An arginine stands out on the face of the target studied here. It sits on a strand, a positive charge with hydrophobic side chains close by, so a binder has to satisfy two kinds of chemistry at once. The target is an RNA 2',3'-cyclic phosphodiesterase from Burkholderiales, and the binder is a minibinder of 63 residues. Every structure and every outcome below is computed by a model; none has been measured.

Target sequence: MSVPSVQPDPWPAARSGRDGMRLFFALWPQPSVRAALMQHAGQWRFSAPARPTPSDKLHLTLLFMDGVPESSLQVLADIGQHIAAQAPGFRLQLDTAALWPRGGIAHLAPSQPPRELASLRQALLDAVRQAGVPHDARAFRPHVTLARRAQAARPPEAFVPVVWLADALSLAQSVLGSGRYAVLDNWRLAQGR

Starting binder sequence: DDEEDEQFRGVLLDILTVMAEYLADYAAEAARNGAGSPAAQDYLRQYLRMARIYLFVYNRRRR

Modelled complex:
């Protein structure tokens, strides 16, 4: 099975650059988690032409939505706010360092994704589908991209897993043609257990 | 509360940064191929869209 990437580079080509928005729901790490992810990435051996992910762009994508009309922005923000208010925070253990050969995607992933993560992603998918918003329904492969074009990269043989106490949901835009993200809104998840 | 306010300001700053980048892209393209070129027009359109998104985010916080 080909590995679907929820990062923009394997994302289906946008329509001509005048139509629709490219949006996604994501988990964005707190500063301490971001620092831990950067420390982990430093244990990899990257060489040209690898493009390491800048610290401020590290994230875990939950649902991509391409071709989204501006008129849908309000309903998407309402979906994010409502679902975040009902979804508990959870502990995410990023314990698998691997490379997807297509695109050279060096990444961290959980070997045992928590049920809360899967439930959050499913709730978003169901709500976005019900709202009629264009979206990517392909299989969910949770991960944090550490670098692209890293076909020659080597992960560390052993490492301390990165623990992420996920407590917030973001709605972000992938800015077409620039490779930049703009976080549009952010909501705390329900008080965790 | 200070953390939520800081996150909100960070969101608006990200949007402004994207807007500034589109404006710079527009200016560069307009200088090369004229303001009427399809690429220049697209950069301007994207700038205006991001301005509307800025207002959406700002007004949503105020509700």

The arginine is R180 of the target. Near it are V175, V183 and L184, also on strands, and a second arginine, R18, on a loop. A target helix adds the acid E70 and a patch made by L73, Q74 and A77. The starting binder covers this surface with two helices: in helix 1, E21 forms a salt bridge with R180 and Y22 packs against V175; in helix 2, F56 covers the helix patch and R60 pairs with D78 and D185. Each mutant below is compared with the working design, the best found so far, and replaces it only if it is predicted to be better.

## Mutant 1: Q7D + D14Y + M50F

Q: In the starting design, Q7 and D14 on helix 1 lie at the edge of contact with the target's N186 and V183, and M50 on helix 2 grazes Q173 and A182. What happens when Q7 becomes an acid and the other two become aromatic rings?

A: The mutant is predicted to be strongly deleterious, so the starting design remains the working design. The model finds no reliable placement for it, which leaves no new contacts to read. Two bulky rings may be hard to fit where the old side chains made only light contact, but the three changes came together and none can be singled out.

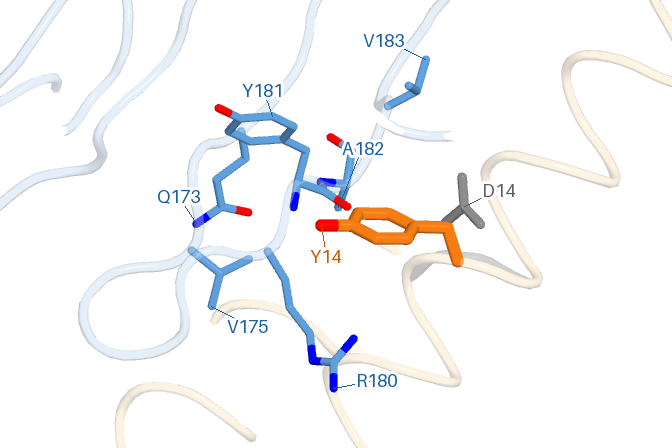
D14Y laid onto the earlier design's pose, with the old side chain gray, the new one orange and target residues including V175, R180 and V183 blue. Only one of the repeated predictions is pictured each time, with dashes for its possible hydrogen bonds; some don't hold up in repeat predictions, and the text doesn't count them.

## Mutant 2: F56W

Q: F56 on helix 2 packs against L73, Q74 and A77 of the target. Does a larger aromatic residue do the job better?

A: The predicted effect is neutral, and the working design is unchanged. W56 packs against the same three residues and adds an H-bond to Q74. The likely reason for the small difference is that both side chains are large and aromatic; the extra H-bond brings no visible gain.

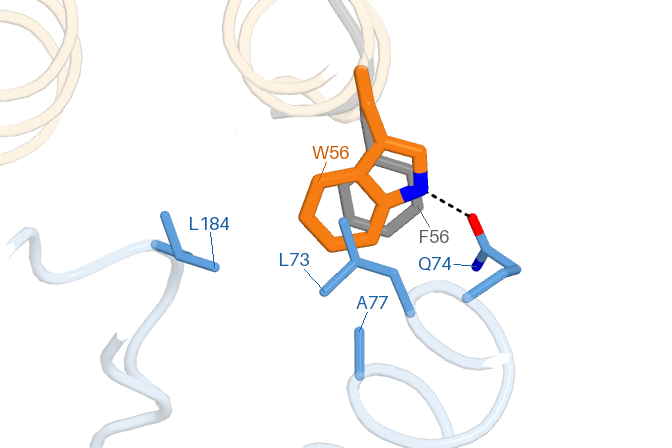
F56W beside the target's L73, Q74, A77 and L184.

## Mutant 3: F56S

Q: The same F56, with the same three target neighbors, now becomes a small polar residue. Can the interface spare the ring?

A: Predicted affinity falls sharply, and F56 stays in the working design. No dependable pose emerges, so there are no new contacts to compare. Serine is too small and too polar to replace the packing of an aromatic ring, which probably explains the loss.

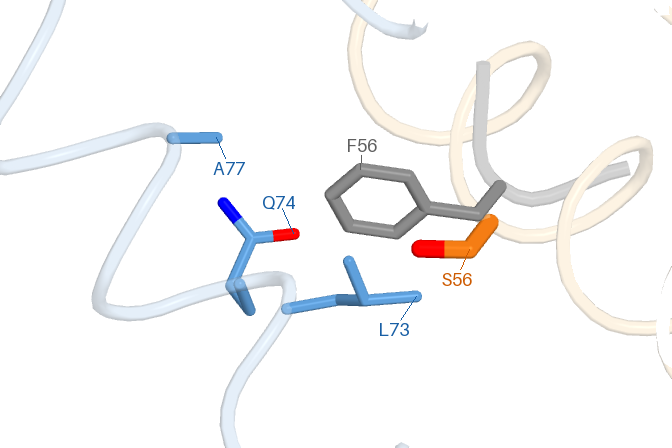
F56S beside the target's L73, Q74 and A77.

## Mutant 4: R49Q

Q: R49 on helix 2 forms a salt bridge with the target's E70, packs against it, and H-bonds with the backbone of R18. What is lost when the positive charge goes?

A: Very little, in silico: the mutant performs about as well as the working design, which stays as it was. Q49 still packs against E70 and H-bonds with it, though the contact with R18 is gone. A polar, uncharged partner for E70 appears to be enough here.

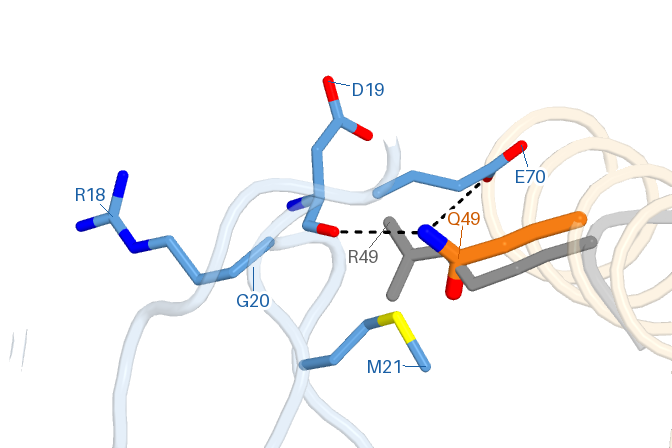
R49Q beside the target's R18, D19, G20, M21 and E70.

## Mutant 5: Y22L + Q46D

Q: Y22 on helix 1 packs against the target's V175, while Q46 on helix 2 only brushes R18. One change trims a ring to an aliphatic side chain; the other adds an acid near an arginine. Do they help together?

A: This mutant outperforms the working design in silico and replaces it. L22 keeps the packing on V175, D46 now packs there too, and the unchanged D25 gains a salt bridge with R180. Added negative charge near the target's arginines may favor the pair, but the two changes were not tested apart.

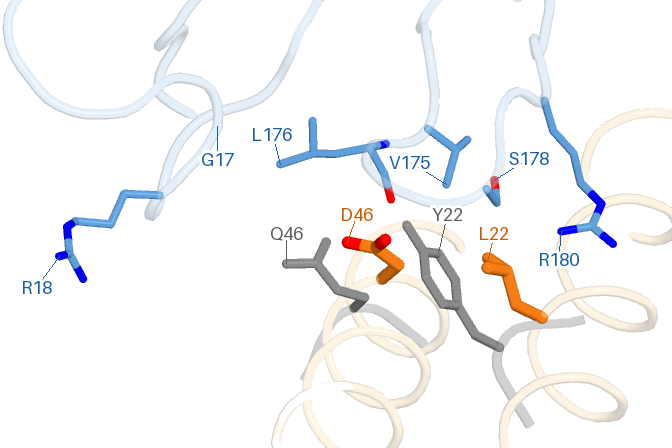
Y22L and Q46D beside target residues including R18, V175, S178 and R180.

## Mutant 6: D14S

Q: In the new working design, D14 on helix 1 has no steady contact with the target. Is a small, uncharged polar residue any better there?

A: Yes, the change is predicted to be beneficial, and S14 is carried forward. Its side chain now H-bonds with the backbone of V183. Since this is a single change, the gain belongs to it, and the likely reason is that an acid without a partner has given way to a residue that finds one.

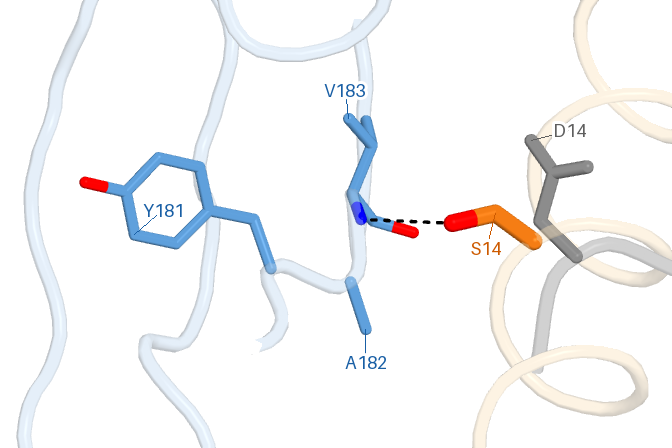
D14S beside the target's Y181, A182 and V183.

## Mutant 7: R49Q + F56W + V57R

Q: All three positions are on helix 2. R49 pairs with the target's E70, packs on M21 and H-bonds with the backbone of R18, D19 and G20; F56 packs on L73, Q74 and A77; V57 lightly touches L184. What does the combination do?

A: The predicted effect is positive, and all three changes enter the working design. Q49 H-bonds with E70 and Q173, and W56 keeps the old packing while H-bonding with Q74. R57 forms a salt bridge with D185 and H-bonds with the backbone of L184. R49Q and F56W were each neutral alone in the starting design, so V57R, which places a positive charge by an acid, is the likeliest source of the gain, though it was not isolated.

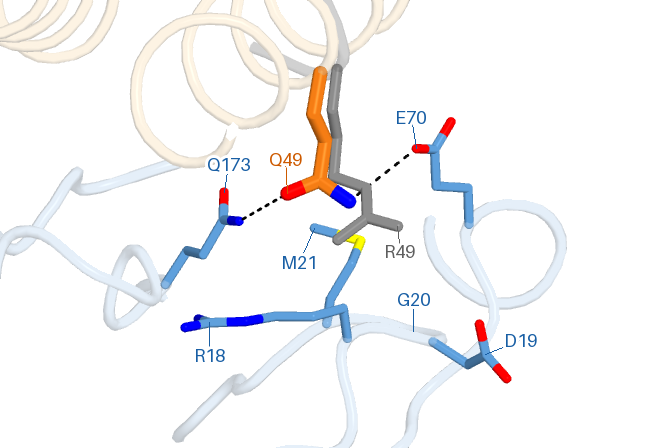
R49Q beside target residues including R18, M21, E70 and Q173.

## Mutant 8: V11I + S14W + L22E

Q: On helix 1, V11 packs on the target's L184 and D185, S14 H-bonds with the backbone of V183, and L22 packs on V175. The changes add a little bulk, a large aromatic ring and an acid. Is this an improvement?

A: It is expected to help, and the mutant becomes the working design. I11 keeps its contacts. W14 packs on W28, A182 and V183 and H-bonds with the backbone of Y181, while E22 forms a salt bridge with R180 and an H-bond with S178. D46 also gains a salt bridge with R18. An acid facing R180 is a plausible contributor, but the three changes share the credit.

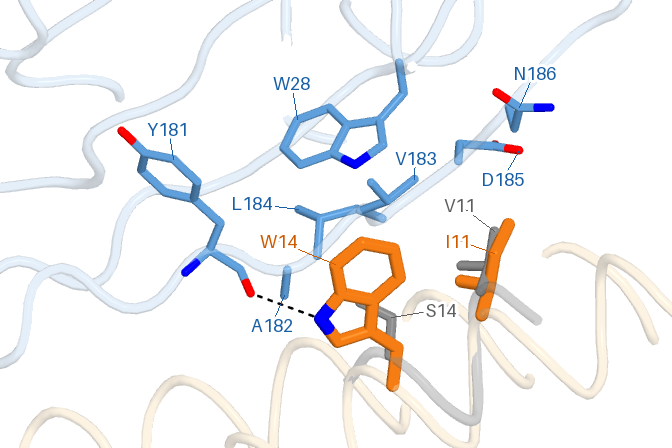
V11I and S14W beside target residues including W28, A182, V183 and L184.

## Mutant 9: D46E + M50S + I53F

Q: All three residues are on helix 2. D46 pairs with the target's R18, packs on V175 and H-bonds with the backbone of G177; M50 lies lightly against Q173, V175 and A182; I53 packs on M21 and L184. Can this region take a longer acid, a smaller polar residue and a ring?

A: The mutant underperforms by a wide margin in silico, so the working design stays. E46 pairs with R15 instead of R18, S50 makes only light contact, and F53 reaches more residues, adding L73 and Q173. Meanwhile the unchanged E22 loses both S178 and R180. The changes in size may disturb the fit, but the blame cannot be divided among them.

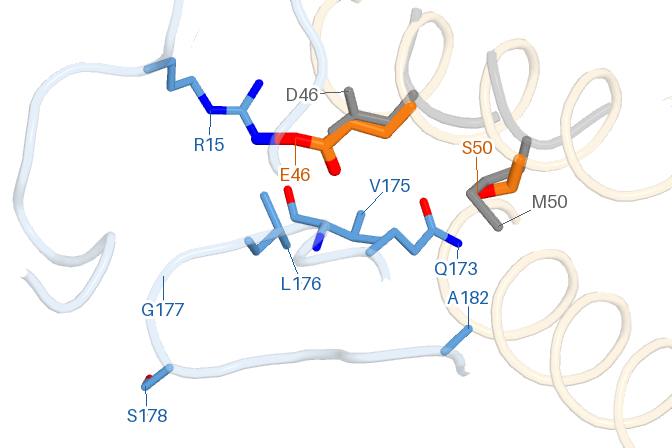
D46E and M50S beside target residues including R15, V175, G177 and A182.

## Mutant 10: D42Y + W56E + R57A

Q: On helix 2, D42 forms a salt bridge with the target's R18, W56 packs on L73, Q74 and A77, and R57 pairs with D185. What if all three lose their character at once?

A: Predicted affinity drops heavily, and nothing is carried forward. The model gives no trustworthy pose. Together the changes remove two charges that faced opposite charges and one large aromatic ring, a likely cause as a group, though their separate shares are unknown.

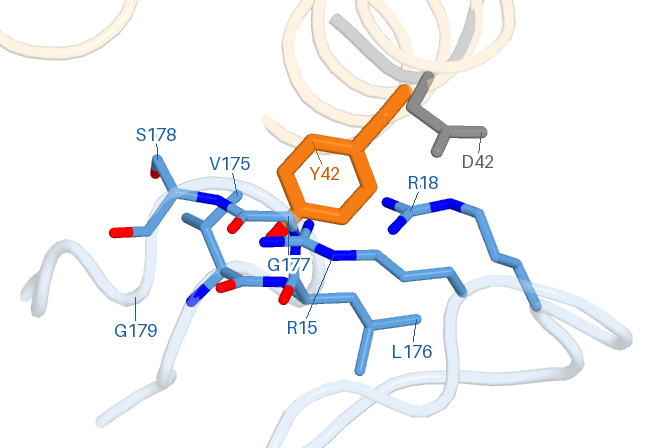
D42Y laid onto the earlier design's pose, beside target residues including R18, V175, G177 and S178.

## Mutant 11: E21D + D42E

Q: E21 on helix 1 and D42 on helix 2 form salt bridges with the target's R180 and R18. Does it matter which acid sits at each position?

A: Hardly, by this prediction: the pair is neutral, and the working design is kept. D21 holds R180 as before. E42 loses R18 and only grazes G177, and D46 loses its own salt bridge with R18. Negative charge is retained at both positions, which may be why the lost contacts cost so little.

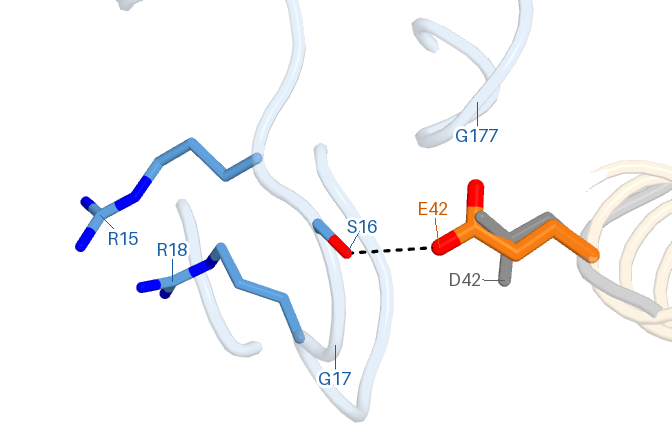
D42E beside target residues including R15, R18 and G177.

## Mutant 12: R52N + R57K

Q: On helix 2, R52 forms a salt bridge with the target's E70, and R57 pairs with D185 and H-bonds with the backbone of L184. One change removes a positive charge; the other keeps it. What follows?

A: The mutant is predicted to be deleterious, and the working design stands. K57 preserves both of R57's contacts, while N52 has only a faint touch on E70. Elsewhere, D42 loses R18 and Q49 gains M21 and the backbone of G20. These mixed shifts do not clearly explain the decline, and the pair leaves its source open.

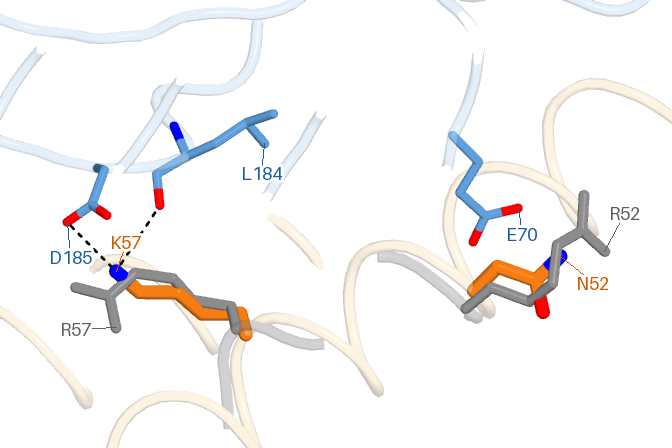
R57K and R52N beside the target's E70, L184 and D185.

## Mutant 13: W56R

Q: W56 packs on the target's L73, Q74 and A77 and H-bonds with Q74. Could a long, positively charged side chain take its place?

A: The change is expected to hurt badly, so W56 remains. R56 comes only loosely near E70 and L73, Q49 loses its H-bond with E70, and R60 no longer packs on A77. A charged chain is probably a poor substitute for an aromatic ring on this partly hydrophobic patch.

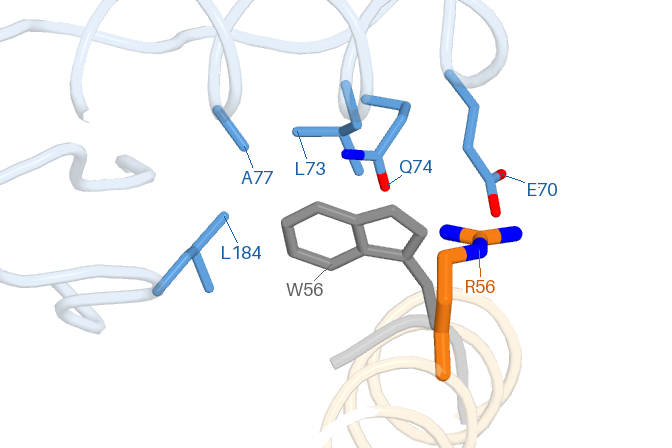
W56R beside the target's E70, L73, Q74, A77 and L184.

## Mutant 14: V18W + R52N + W56H

Q: V18 on helix 1 packs on the target's R180; on helix 2, R52 pairs with E70 and W56 covers L73, Q74 and A77. What happens with a much larger residue at 18, no charge at 52 and a smaller ring at 56?

A: The predicted effect is strongly negative, and the working design does not change. No stable arrangement is found. Histidine is smaller and more polar than tryptophan, so weaker packing at 56 may contribute, but the other two changes could matter as well.

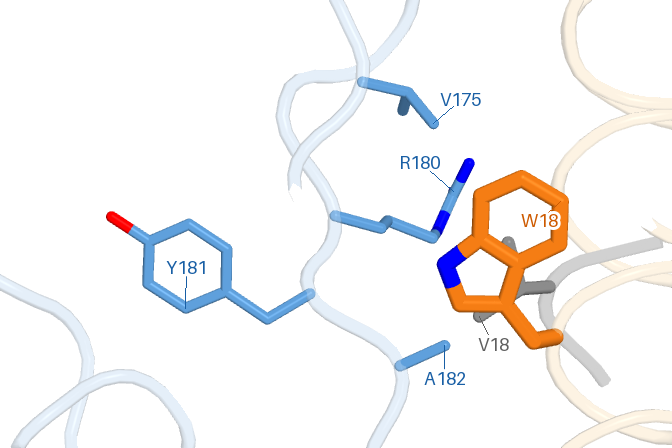
V18W beside the target's V175, R180, Y181 and A182.

## Mutant 15: R52E

Q: R52 forms a salt bridge with the target's E70. What if its charge is reversed, setting acid against acid?

A: The outcome is neutral in silico, and the working design keeps R52. E52 now sits near the like charge of E70, and Q49 trades its H-bond with E70 for contacts with M21 and the backbone of G20. The contacts alone would suggest a loss; perhaps the R52 salt bridge contributes little to the prediction.

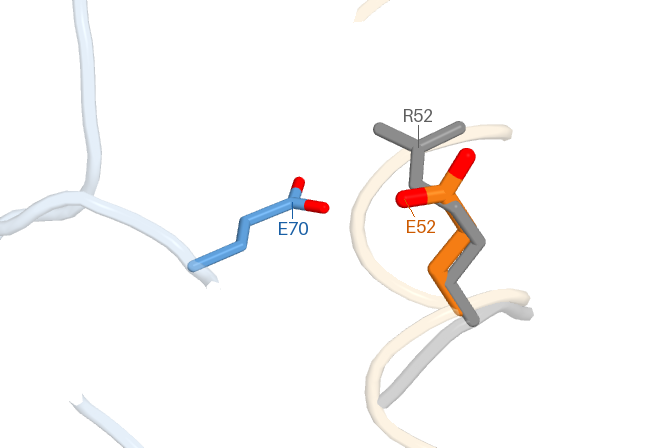
R52E beside the target's E70.

## Mutant 16: I11M + D46E + W56R

Q: I11 on helix 1 packs on the target's L184 and D185. On helix 2, D46 holds R18 and the backbone of G177, and W56 covers the L73, Q74 and A77 patch. How does this trio fare?

A: It falls far behind the working design in silico and is dropped. The model offers no pose firm enough to interpret. W56R was strongly deleterious by itself in this same design, so losing the ring could account for the result; what I11M and D46E add is unknown.

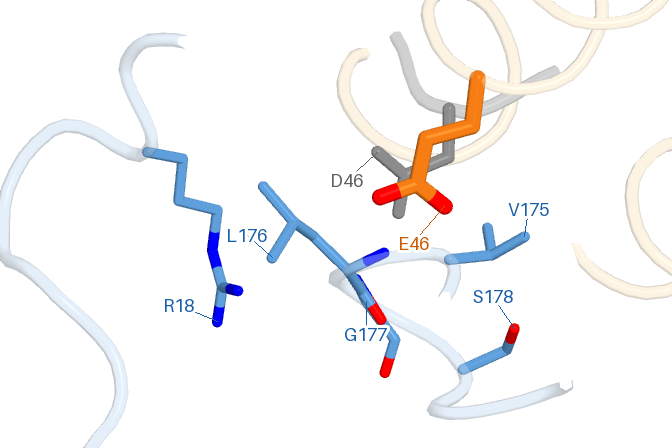
D46E beside the target's R18, V175, L176, G177 and S178.

## Mutant 17: W14F + R52I + I53L

Q: W14 on helix 1 packs on the target's W28, A182 and V183 and H-bonds with the backbone of Y181. On helix 2, R52 pairs with E70 and I53 packs on M21 and L184. Are these near relatives at 14 and 53, with an aliphatic residue at 52, acceptable?

A: Together they are predicted to be severely deleterious, and the working design holds. Again there is no usable pose. Phenylalanine is smaller than tryptophan and cannot make its side-chain H-bond, which may matter, but the trio does not show which change does the harm.

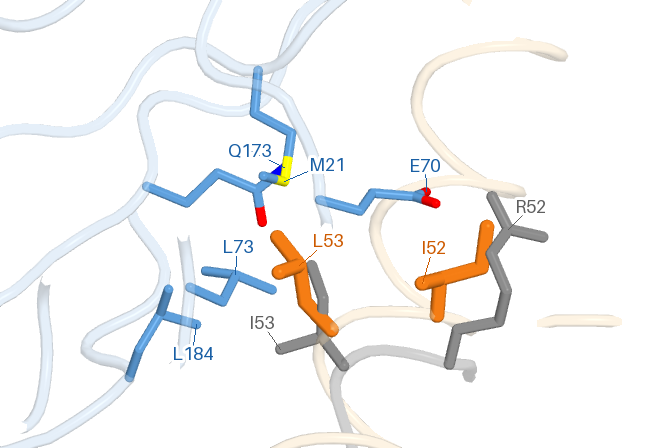
I53L and R52I beside the target's M21, E70, L73, Q173 and L184.

## Mutant 18: E22P + D25E + R45F

Q: On helix 1, E22 and D25 both form salt bridges with the target's R180, and E22 also H-bonds with S178. On helix 2, R45 lies near the like charge of R18. What do a proline, a longer acid and a ring do here?

A: Predicted affinity falls steeply, and the working design is retained. The interface cannot be modelled with any confidence. Proline fits poorly within a helix and removes an acid facing R180, so E22P is a reasonable suspect, though not an isolated one.

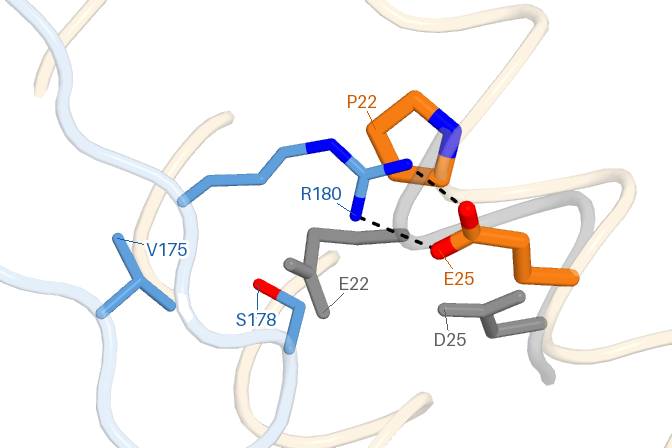
E22P and D25E beside the target's V175, S178 and R180.

## What this target wants from a binder

The best design overall is mutant 8, predicted to be far better than the start. It differs from the start by V11I, D14W, Y22E, Q46D, R49Q, F56W and V57R.

Final binder sequence: DDEEDEQFRGILLWILTVMAEELADYAAEAARNGAGSPAAQDYLRDYLQMARIYLWRYNRRRR

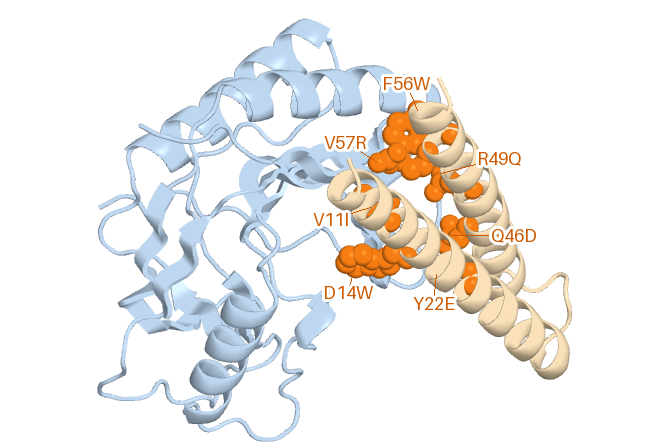
The whole final complex, with the target pale blue, the binder pale orange and the side chains that differ from the start as orange spheres.

The clearest lesson is at position 56. The predictions favor a large aromatic side chain over the target's L73, Q74 and A77: F and W score alike, S and R are each strongly deleterious alone, and E and H appear only in failing combinations.

Around the target's R180 and R18, the predictions favor acids. E21, E22 and D25 face R180, and D42 and D46 face R18. Swapping D and E at 21 and 42 together is tolerated; E at 46 occurs only in failing groups, so D is the safer choice there. Proline at 22 is best avoided, though it was never tested alone.

Opposite the target's D185, an arginine at 57 is favored, with the doubt that it arrived in a group. Position 49 needs only a polar partner for E70, as R and Q perform alike. Position 52 is less clear: even reversing its charge is neutral, so its salt bridge should not be counted on.

At position 14, serine is better than an unpaired acid, and tryptophan belongs to the best design; Y and F were tried only in failing groups. For the hydrophobic contacts with M21 and L184, I11 and I53 are the choices to keep, since their replacements M, F and L were tested only in failing combinations. In short, the predictions favor a broad ring on the helix patch, acids toward the two arginines and a positive charge toward D185.